The target is a bacterial 1,4-alpha-glucan branching enzyme, or possibly one domain of it. Its site is a patch of strands and loops with many charged side chains.

Target sequence: MRMSSAETTTDHKKIKEWVEARGGTPTKVKGTGDSDEEGILRIDFGEPEDSLEPISWDAFFSVFEESRLAFLHQDKTGDGSTSRFFKFVKRDGQG

Starting antibody Fv: VH: EVQLVQSGAEVKKPGASVKVSCKASGYTFTDKEIYWVRQAPGQGLEWIGEIDPNNGGTNFNEKFKSRATLTVDTSTSTAYLELSSLRSEDTAVYYCARYNVEIYWGQGTLVTVSS VL: DIQMTQSPSSLSASVGDRVTITCKASQNVLYELAWFQQKPGKAPKGLIYSAKFLKSGVPSRFSGSGSGTDFTLTISSLQPEDFATYYCQQLDDYPYTFGQGTKVEIK

This is the structural model for those sequences.
Amino acid sequence: MRMSSAETTTDHKKIKEWVEARGGTPTKVKGTGDSDEEGILRIDFGEPEDSLEPISWDAFFSVFEESRLAFLHQDKTGDGSTSRFFKFVKRDGQG
Amino acid sequence: EVQLVQSGAEVKKPGASVKVSCKASGYTFTDKEIYWVRQAPGQGLEWIGEIDPNNGGTNFNEKFKSRATLTVDTSTSTAYLELSSLRSEDTAVYYCARYNVEIYWGQGTLVTVSS
Amino acid sequence: DIQMTQSPSSLSASVGDRVTITCKASQNVLYELAWFQQKPGKAPKGLIYSAKFLKSGVPSRFSGSGSGTDFTLTISSLQPEDFATYYCQQLDDYPYTFGQGTKVEIK
Repeated sequence: MRMSSAETTTDHKKIKEWVEARGGTPTKVKGTGDSDEEGILRIDFGEPEDSLEPISWDAFFSVFEESRLAFLHQDKTGDGSTSRFFKFVKRDGQG
Repeated sequence: EVQLVQSGAEVKKPGASVKVSCKASGYTFTDKEIYWVRQAPGQGLEWIGEIDPNNGGTNFNEKFKSRATLTVDTSTSTAYLELSSLRSEDTAVYYCARYNVEIYWGQGTLVTVSS
Repeated sequence: DIQMTQSPSSLSASVGDRVTITCKASQNVLYELAWFQQKPGKAPKGLIYSAKFLKSGVPSRFSGSGSGTDFTLTISSLQPEDFATYYCQQLDDYPYTFGQGTKVEIK
């Protein structure tokens, strides 16, 4: 079983709003997506990690669509606090 | 530099509880998740669960969910694993790890459960 | 649970050899795969993140490749300090499971 009370979406506006409301930044793993290699997406909360490169939402969603990803997100933790739990999944039903 | 420093070895009797601490330094504690792993003597690695220090949210391996409690104290940048109703099979080295992209490990805490 | 199967379970090699260890996931884990080295009595040490990127301070003789279900850790020229047990871990879905380990021994 995945995250409790989680929902899946491919709606770009909904994803952007979820991430920004939690102080997140769209990123990719440095060194990916610059040539014939597909970018590896991440969300960075708080201080930038050296291994991650901030990117625009346009660039983020370009990779998101090319990779046919969906965004599985939990809105609240079990005690009702705002959750930061999410993951990327393939649209063909990875579980 | 990211460092995770764990509490010292523990010896417990069956039925007792243990609380292992993991003090983080070298980064903003609430930015990254902490997860816990154990390794019984001569065995492989077993993931126990994780906690988001920002909000206290947790996810568990179902095997441990009924007996494991994960907490944080943000004022001391310390994560805790409490395991209750200990059995001899719980004898293991318990590790904390900081996860985001790169993974950093604590030095481990040996918990021995014996009569 | 996603099952992670490492091959081989153990191997014997000489200093200077090229060593290849594989890890298979029971389902697609994308690039969510890490590699660790563990020496007896010591904590695991991170080597590779996101399937193929070296963690800071790890020697360049280590490399990772693969995505989806099939992953490889390679040591291009084995050194005396590389005799250890190696584990993969998937970080795609709970519980975040490890492979059973590959022990690399001196020949």

Numbering is sequential along each chain. The structures and binding outcomes here are computed predictions, not measurements.

## Step 1: heavy-chain 99, light-chain 53

Heavy-chain Tyr99 in CDR-H3 has no steady target contact, while light-chain Phe53 in CDR-L2 rests on target Val29 and Thr32. What happens with Y99W/F53I?

The pair is predicted to improve binding and becomes the working design. Trp99 makes no steady contact either, Ile53 keeps only Thr32, and heavy-chain Glu50 gains packing on target Phe85. The benefit may be indirect, and neither swap can be credited alone.

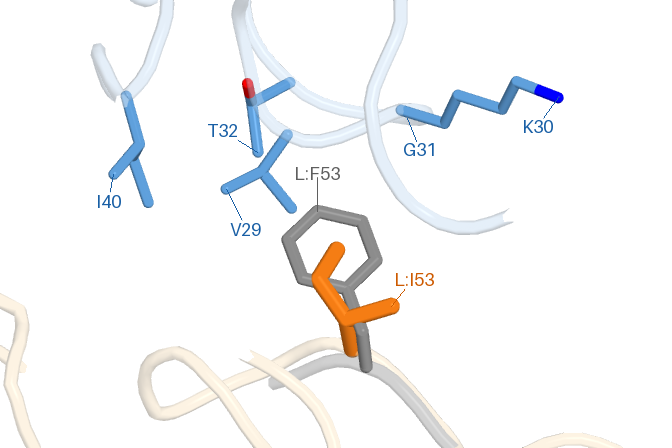
Light-chain F53I (old side chain gray, new orange) beside target Val29 and Thr32 (blue). Only one of the repeated predictions is pictured each time, with dashes for its possible hydrogen bonds; only those that persist from model to model count as bonds in the text.

## Step 2: heavy-chain 30

The backbone of heavy-chain Thr30 in CDR-H1 hydrogen-bonds to target Arg84. How does T30E fare?

It ranks worse. The bond survives, but heavy-chain Glu33, Glu50 and Asp52 lose their packing on target Phe85, a possible cause.

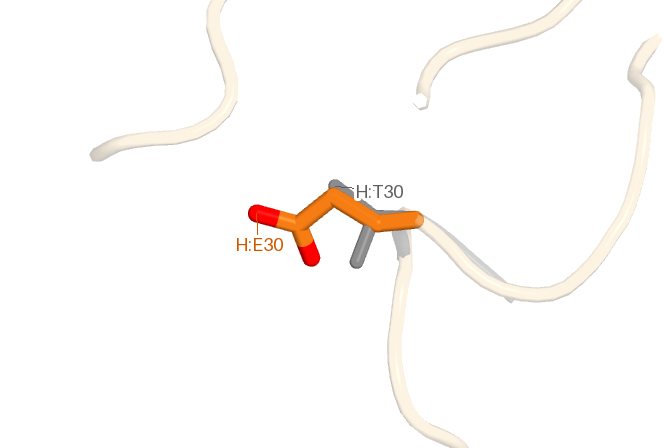
Heavy-chain T30E, with no target residue near enough to draw.

## Step 3: light-chain 31 and 50

Light-chain Tyr31 in CDR-L1 lies against target Ile40, and Ser50 in CDR-L2 grazes target Val29, Ile40 and Arg42. What does Y31P/S50M do?

The calculation disfavors it. Pro31 keeps Ile40, and Met50 presses on the residues serine only grazed. Proline may strain its loop, or methionine may suit Arg42 poorly.

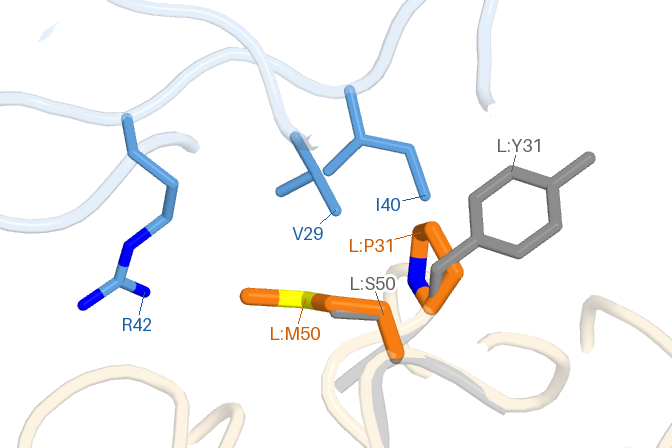
Light-chain Y31P/S50M with target Val29, Ile40 and Arg42.

## Step 4: heavy-chain 100, light-chain 30

Heavy-chain Asn100 in CDR-H3 hydrogen-bonds to target Asp44 and Glu49, and light-chain Leu30 in CDR-L1 leans on target Lys90. What follows from N100G/L30Q?

This variant is expected to be a weaker binder. Gln30 still meets Lys90, but Gly100 hardly reaches Glu49. Losing the amide that bonds to those acids is the likelier cost.

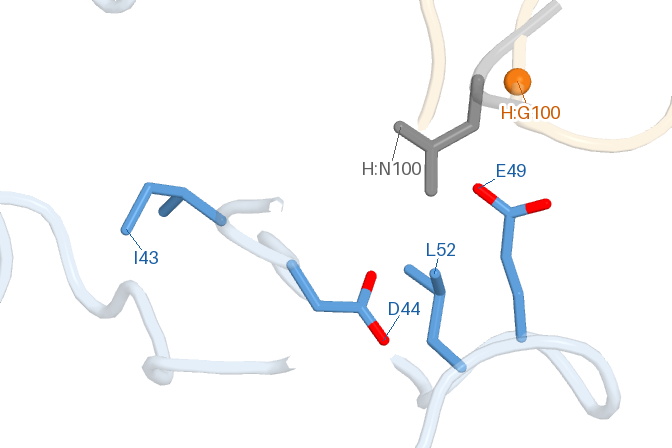
Heavy-chain N100G with target Asp44 and Glu49.

## Step 5: heavy-chain 52 and 54

In CDR-H2, heavy-chain Asp52 forms a salt bridge with target Arg84 and packs against Phe85, while Asn54 also touches Arg84. How does D52I/N54E compare?

It is predicted to weaken binding. Ile52 meets target Ser83 instead, and heavy-chain Glu54 and Glu33 pair with Arg84. These new bridges apparently cannot offset the packing lost around Phe85.

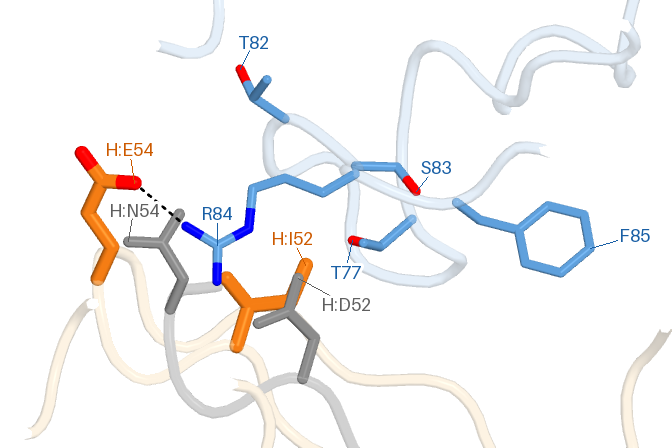
Heavy-chain D52I/N54E with target Ser83, Arg84 and Phe85.

## Step 6: heavy-chain 31, light-chain 50

Heavy-chain Asp31 in CDR-H1 touches target Gly46 and bonds to the backbone of Glu47, near that residue's like charge. Light-chain Ser50 skims target Val29, Ile40 and Arg42. What about D31E/S50N?

The pair ranks worse. Glu31 keeps its contacts without the close like charge, and Asn50 packs on Ile40 and bonds to Arg42. Heavy-chain Lys32 loses a bond to target Phe45's backbone, but the contacts give no clear explanation.

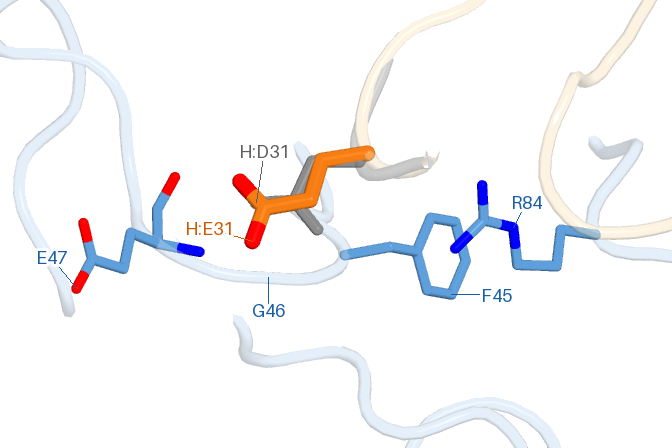
Heavy-chain D31E with target Phe45, Gly46 and Glu47.

## Step 7: heavy-chain 52 and 58

Heavy-chain Asp52 engages target Arg84 and Phe85, and Thr58, also in CDR-H2, brushes Phe85. Where does D52G/T58R lead?

The swaps are predicted to impair binding. Arg58 gains a salt bridge to target Asp79, but Gly52 has no steady contact, and heavy-chain Glu33 and Glu50 leave Phe85. The new bridge seems a poor trade.

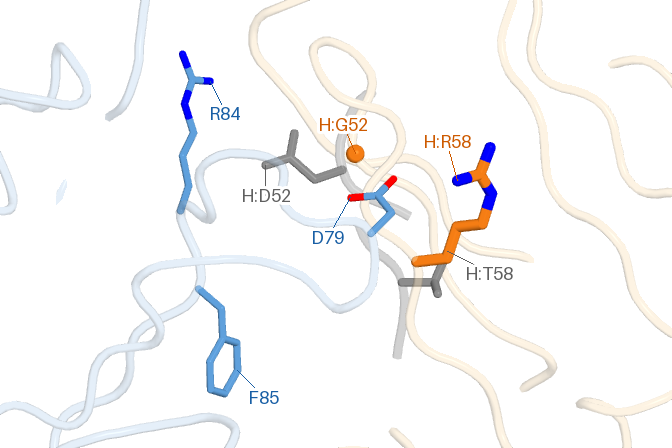
Heavy-chain D52G/T58R with target Asp79, Arg84 and Phe85.

## Step 8: heavy-chain 52, light-chain 53

Heavy-chain Asp52 holds target Arg84 and Phe85, while light-chain Ile53 rests on target Thr32. What is the effect of D52S/I53S?

A weaker binder is expected. Ser52 scarcely reaches Arg84, Ser53 only grazes target Val29, and packing around Phe85 thins. Serine may be too small at either position.

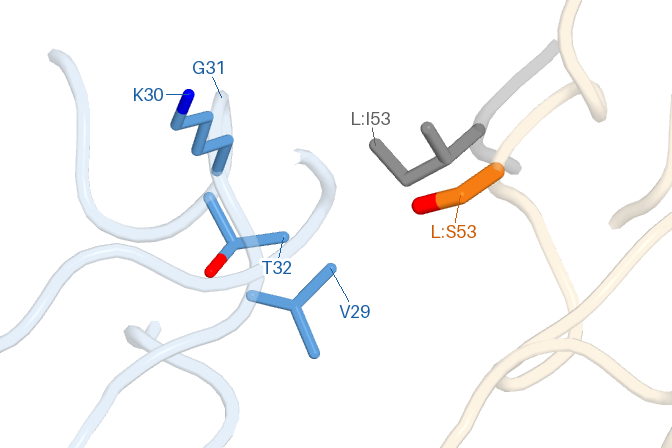
Light-chain I53S with target Val29 and Thr32.

## Step 9: heavy-chain 33

Heavy-chain Glu33 in CDR-H1 lies against target Phe85. How does the hydrophobic swap E33I do?

It is disfavored by the calculation. Ile33 makes no steady contact, so glutamate's longer, flexible side chain probably reaches the ring where branched isoleucine cannot.

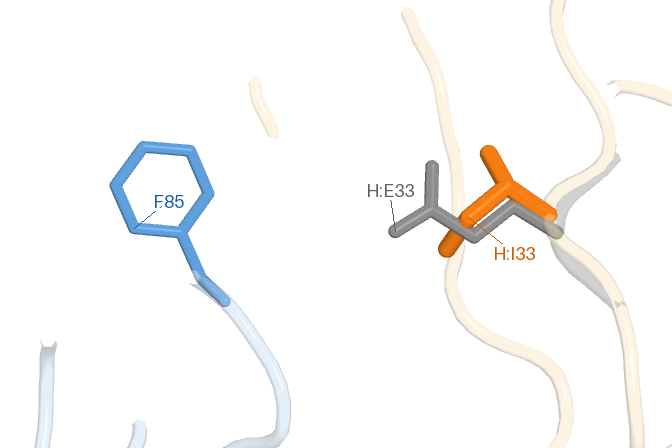
Heavy-chain E33I with target Phe85.

## Step 10: heavy-chain 57 and 58

In CDR-H2, heavy-chain Gly57 lightly touches target Thr77 and Phe85, and Thr58 brushes Phe85. What comes of G57K/T58S?

The variant ranks far worse. Lys57 packs on Thr77 and forms a salt bridge with target Asp79, Ser58 has no steady contact, and heavy-chain Glu33, Glu50 and Asp52 lose Phe85. A long side chain replacing glycine may displace the loop.

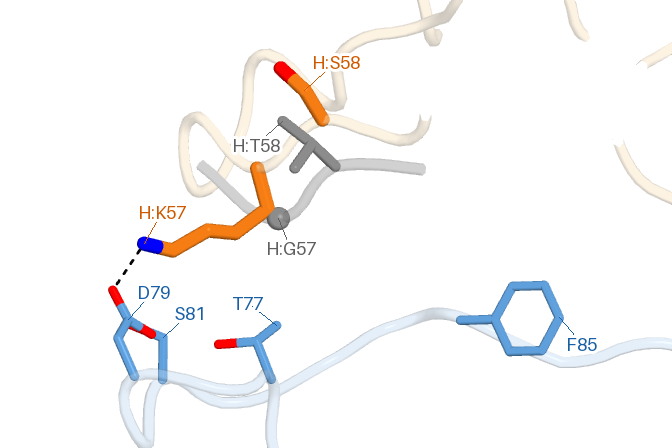
Heavy-chain G57K/T58S with target Thr77, Asp79 and Phe85.

## Step 11: heavy-chain 31 and 52

Heavy-chain Asp31 meets target Gly46 and Glu47, and Asp52 meets target Arg84 and Phe85. How does D31N/D52I turn out?

Binding is predicted to weaken. Asn31 sheds the like charge but also the bond to Glu47's backbone, and Ile52 makes no steady contact. Every variant lacking Asp52 has fallen behind, suggesting that it matters, although it is never swapped alone.

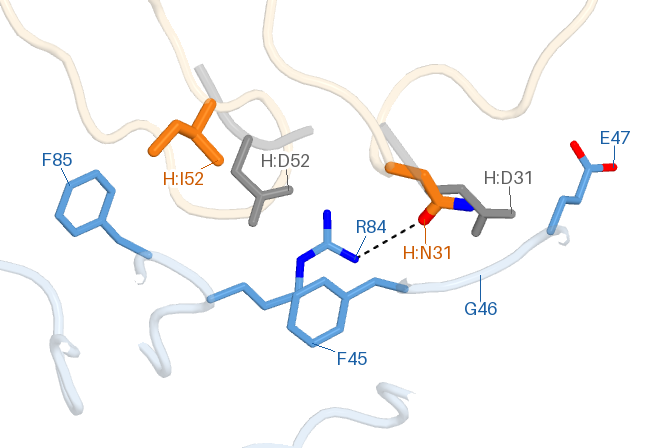
Heavy-chain D31N/D52I with target Gly46, Glu47, Arg84 and Phe85.

## Step 12: light-chain 92

Light-chain Asp92 in CDR-L3 holds target Lys87 through a salt bridge and a backbone hydrogen bond. What does D92L do?

It is expected to be a far weaker binder. Leu92 only skims target Lys87 and Phe88, and the heavy chain loses packing on Phe85. Leucine's side chain offers no polar bond to replace those lost, which may be why.

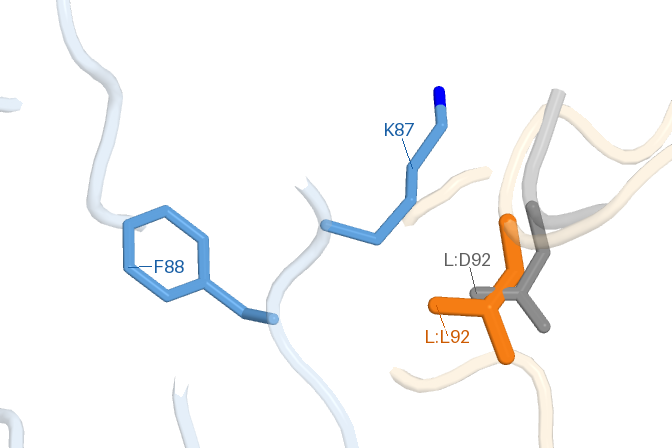
Light-chain D92L with target Lys87 and Phe88.

## Step 13: light-chain 92

The same light-chain Asp92 is paired with target Lys87. What happens with D92Q?

The swap is predicted to strengthen binding greatly and joins the working design. Gln92 hydrogen-bonds to the backbone of target Phe88, while light-chain Tyr94 packs on Lys87 and Tyr96 bonds to it. The salt bridge thus appears dispensable when an amide can engage the strand and the tyrosines take over the lysine.

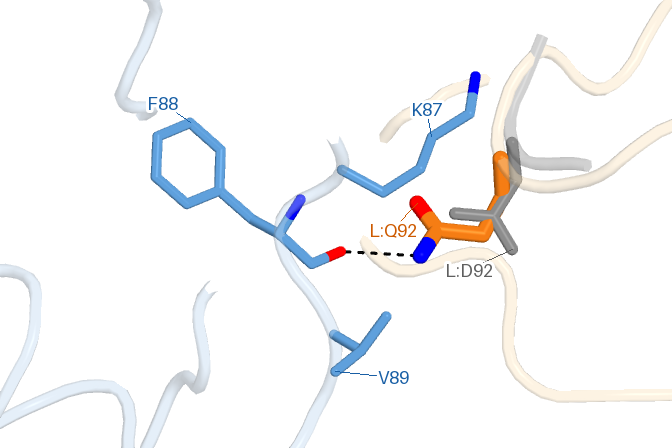
Light-chain D92Q with target Lys87 and Phe88.

## Step 14: light-chain 52

Light-chain Lys52 in CDR-L2 forms a salt bridge with target Glu37. How does K52N compare?

It ranks worse. Asn52, shorter and uncharged, makes no steady contact, so the lost bridge is the probable cause.

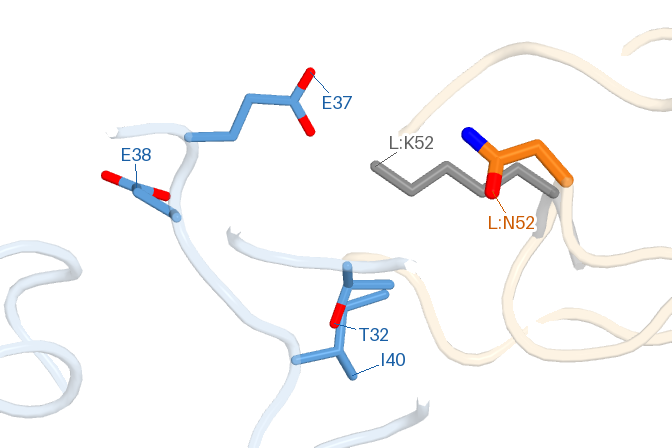
Light-chain K52N with target Glu37.

## Step 15: heavy-chain 100, light-chain 94

Heavy-chain Asn100 bonds to target Asp44 and Glu49, and light-chain Tyr94 in CDR-L3 rests on target Met3 and Lys87. What results from N100W/Y94L?

The calculation disfavors the pair. Trp100 packs against target Ile43, Glu49 and Leu52 without those bonds, and Leu94 shifts to Phe85, where heavy-chain packing is lost. As with glycine at 100, the missing amide may matter, though either swap could be responsible.

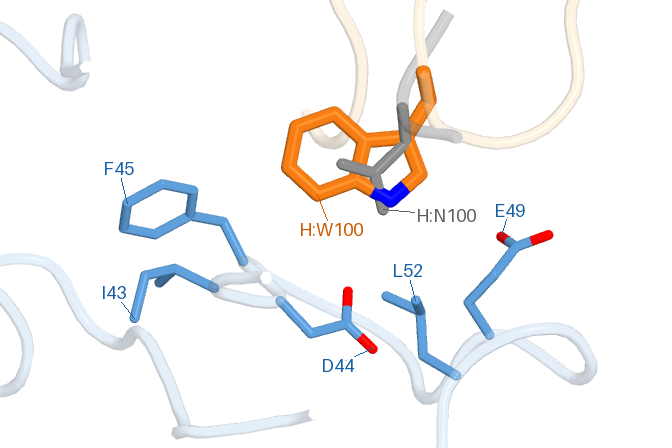
Heavy-chain N100W with target Ile43, Asp44, Glu49 and Leu52.

## Step 16: light-chain 93

Light-chain Asp93 in CDR-L3 has no steady target contact in the working design. What does D93Y change?

It is predicted to impair binding severely. Tyr93 makes no steady contact either, so local contacts do not explain this. Heavy-chain packing on target Phe85 is again lost, hinting at a wider shift.

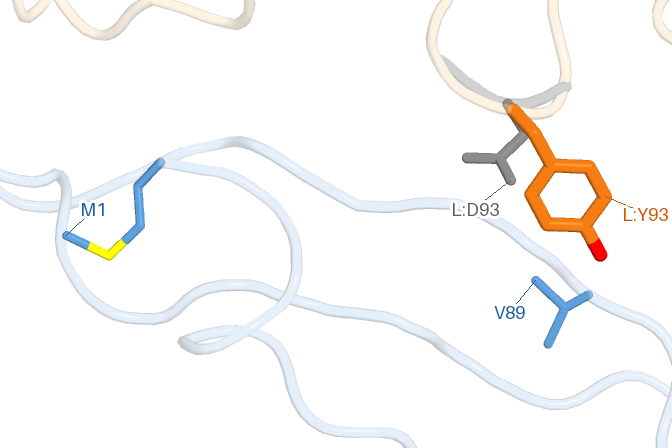
Light-chain D93Y with target Met1 and Val89.

## What the target wants

The best design carries heavy-chain Y99W and light-chain F53I/D92Q. It ranks far better than the start, and its interface is predicted with confidence.

Final sequence: VH: EVQLVQSGAEVKKPGASVKVSCKASGYTFTDKEIYWVRQAPGQGLEWIGEIDPNNGGTNFNEKFKSRATLTVDTSTSTAYLELSSLRSEDTAVYYCARWNVEIYWGQGTLVTVSS VL: DIQMTQSPSSLSASVGDRVTITCKASQNVLYELAWFQQKPGKAPKGLIYSAKILKSGVPSRFSGSGSGTDFTLTISSLQPEDFATYYCQQLQDYPYTFGQGTKVEIK

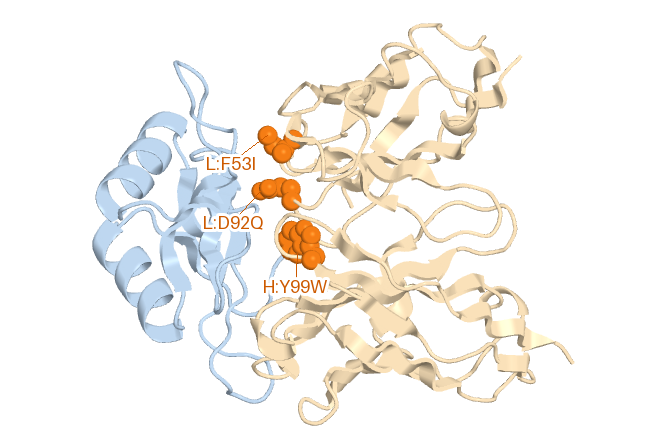
The final complex, with the target pale blue, the binder pale orange and the changed side chains as orange spheres.

On the heavy chain, the predictions favor Glu33, Glu50, Asp52 and Asn59 gathered around target Phe85, with Asp52 also pairing with Arg84. The target's acidic Asp44 and Glu49 are met by positive charges and hydrogen-bond donors: heavy-chain Lys32, Arg98 and Asn100.

On the light chain, they favor glutamine's neutral amide at 92 for the backbone of target Phe88, with Tyr94 and Tyr96 attending Lys87. Light-chain Lys52 supplies the opposite charge for target Glu37, as Glu32 does for Arg42.

The calculations discourage leucine at light-chain 92, tyrosine at 93, isoleucine at heavy-chain 33, and paired swaps that remove heavy-chain Asp52, Gly57 or Asn100. Above all, they warn against loosening heavy-chain packing on Phe85, a loss seen in many lower-ranked variants, even those that add a salt bridge.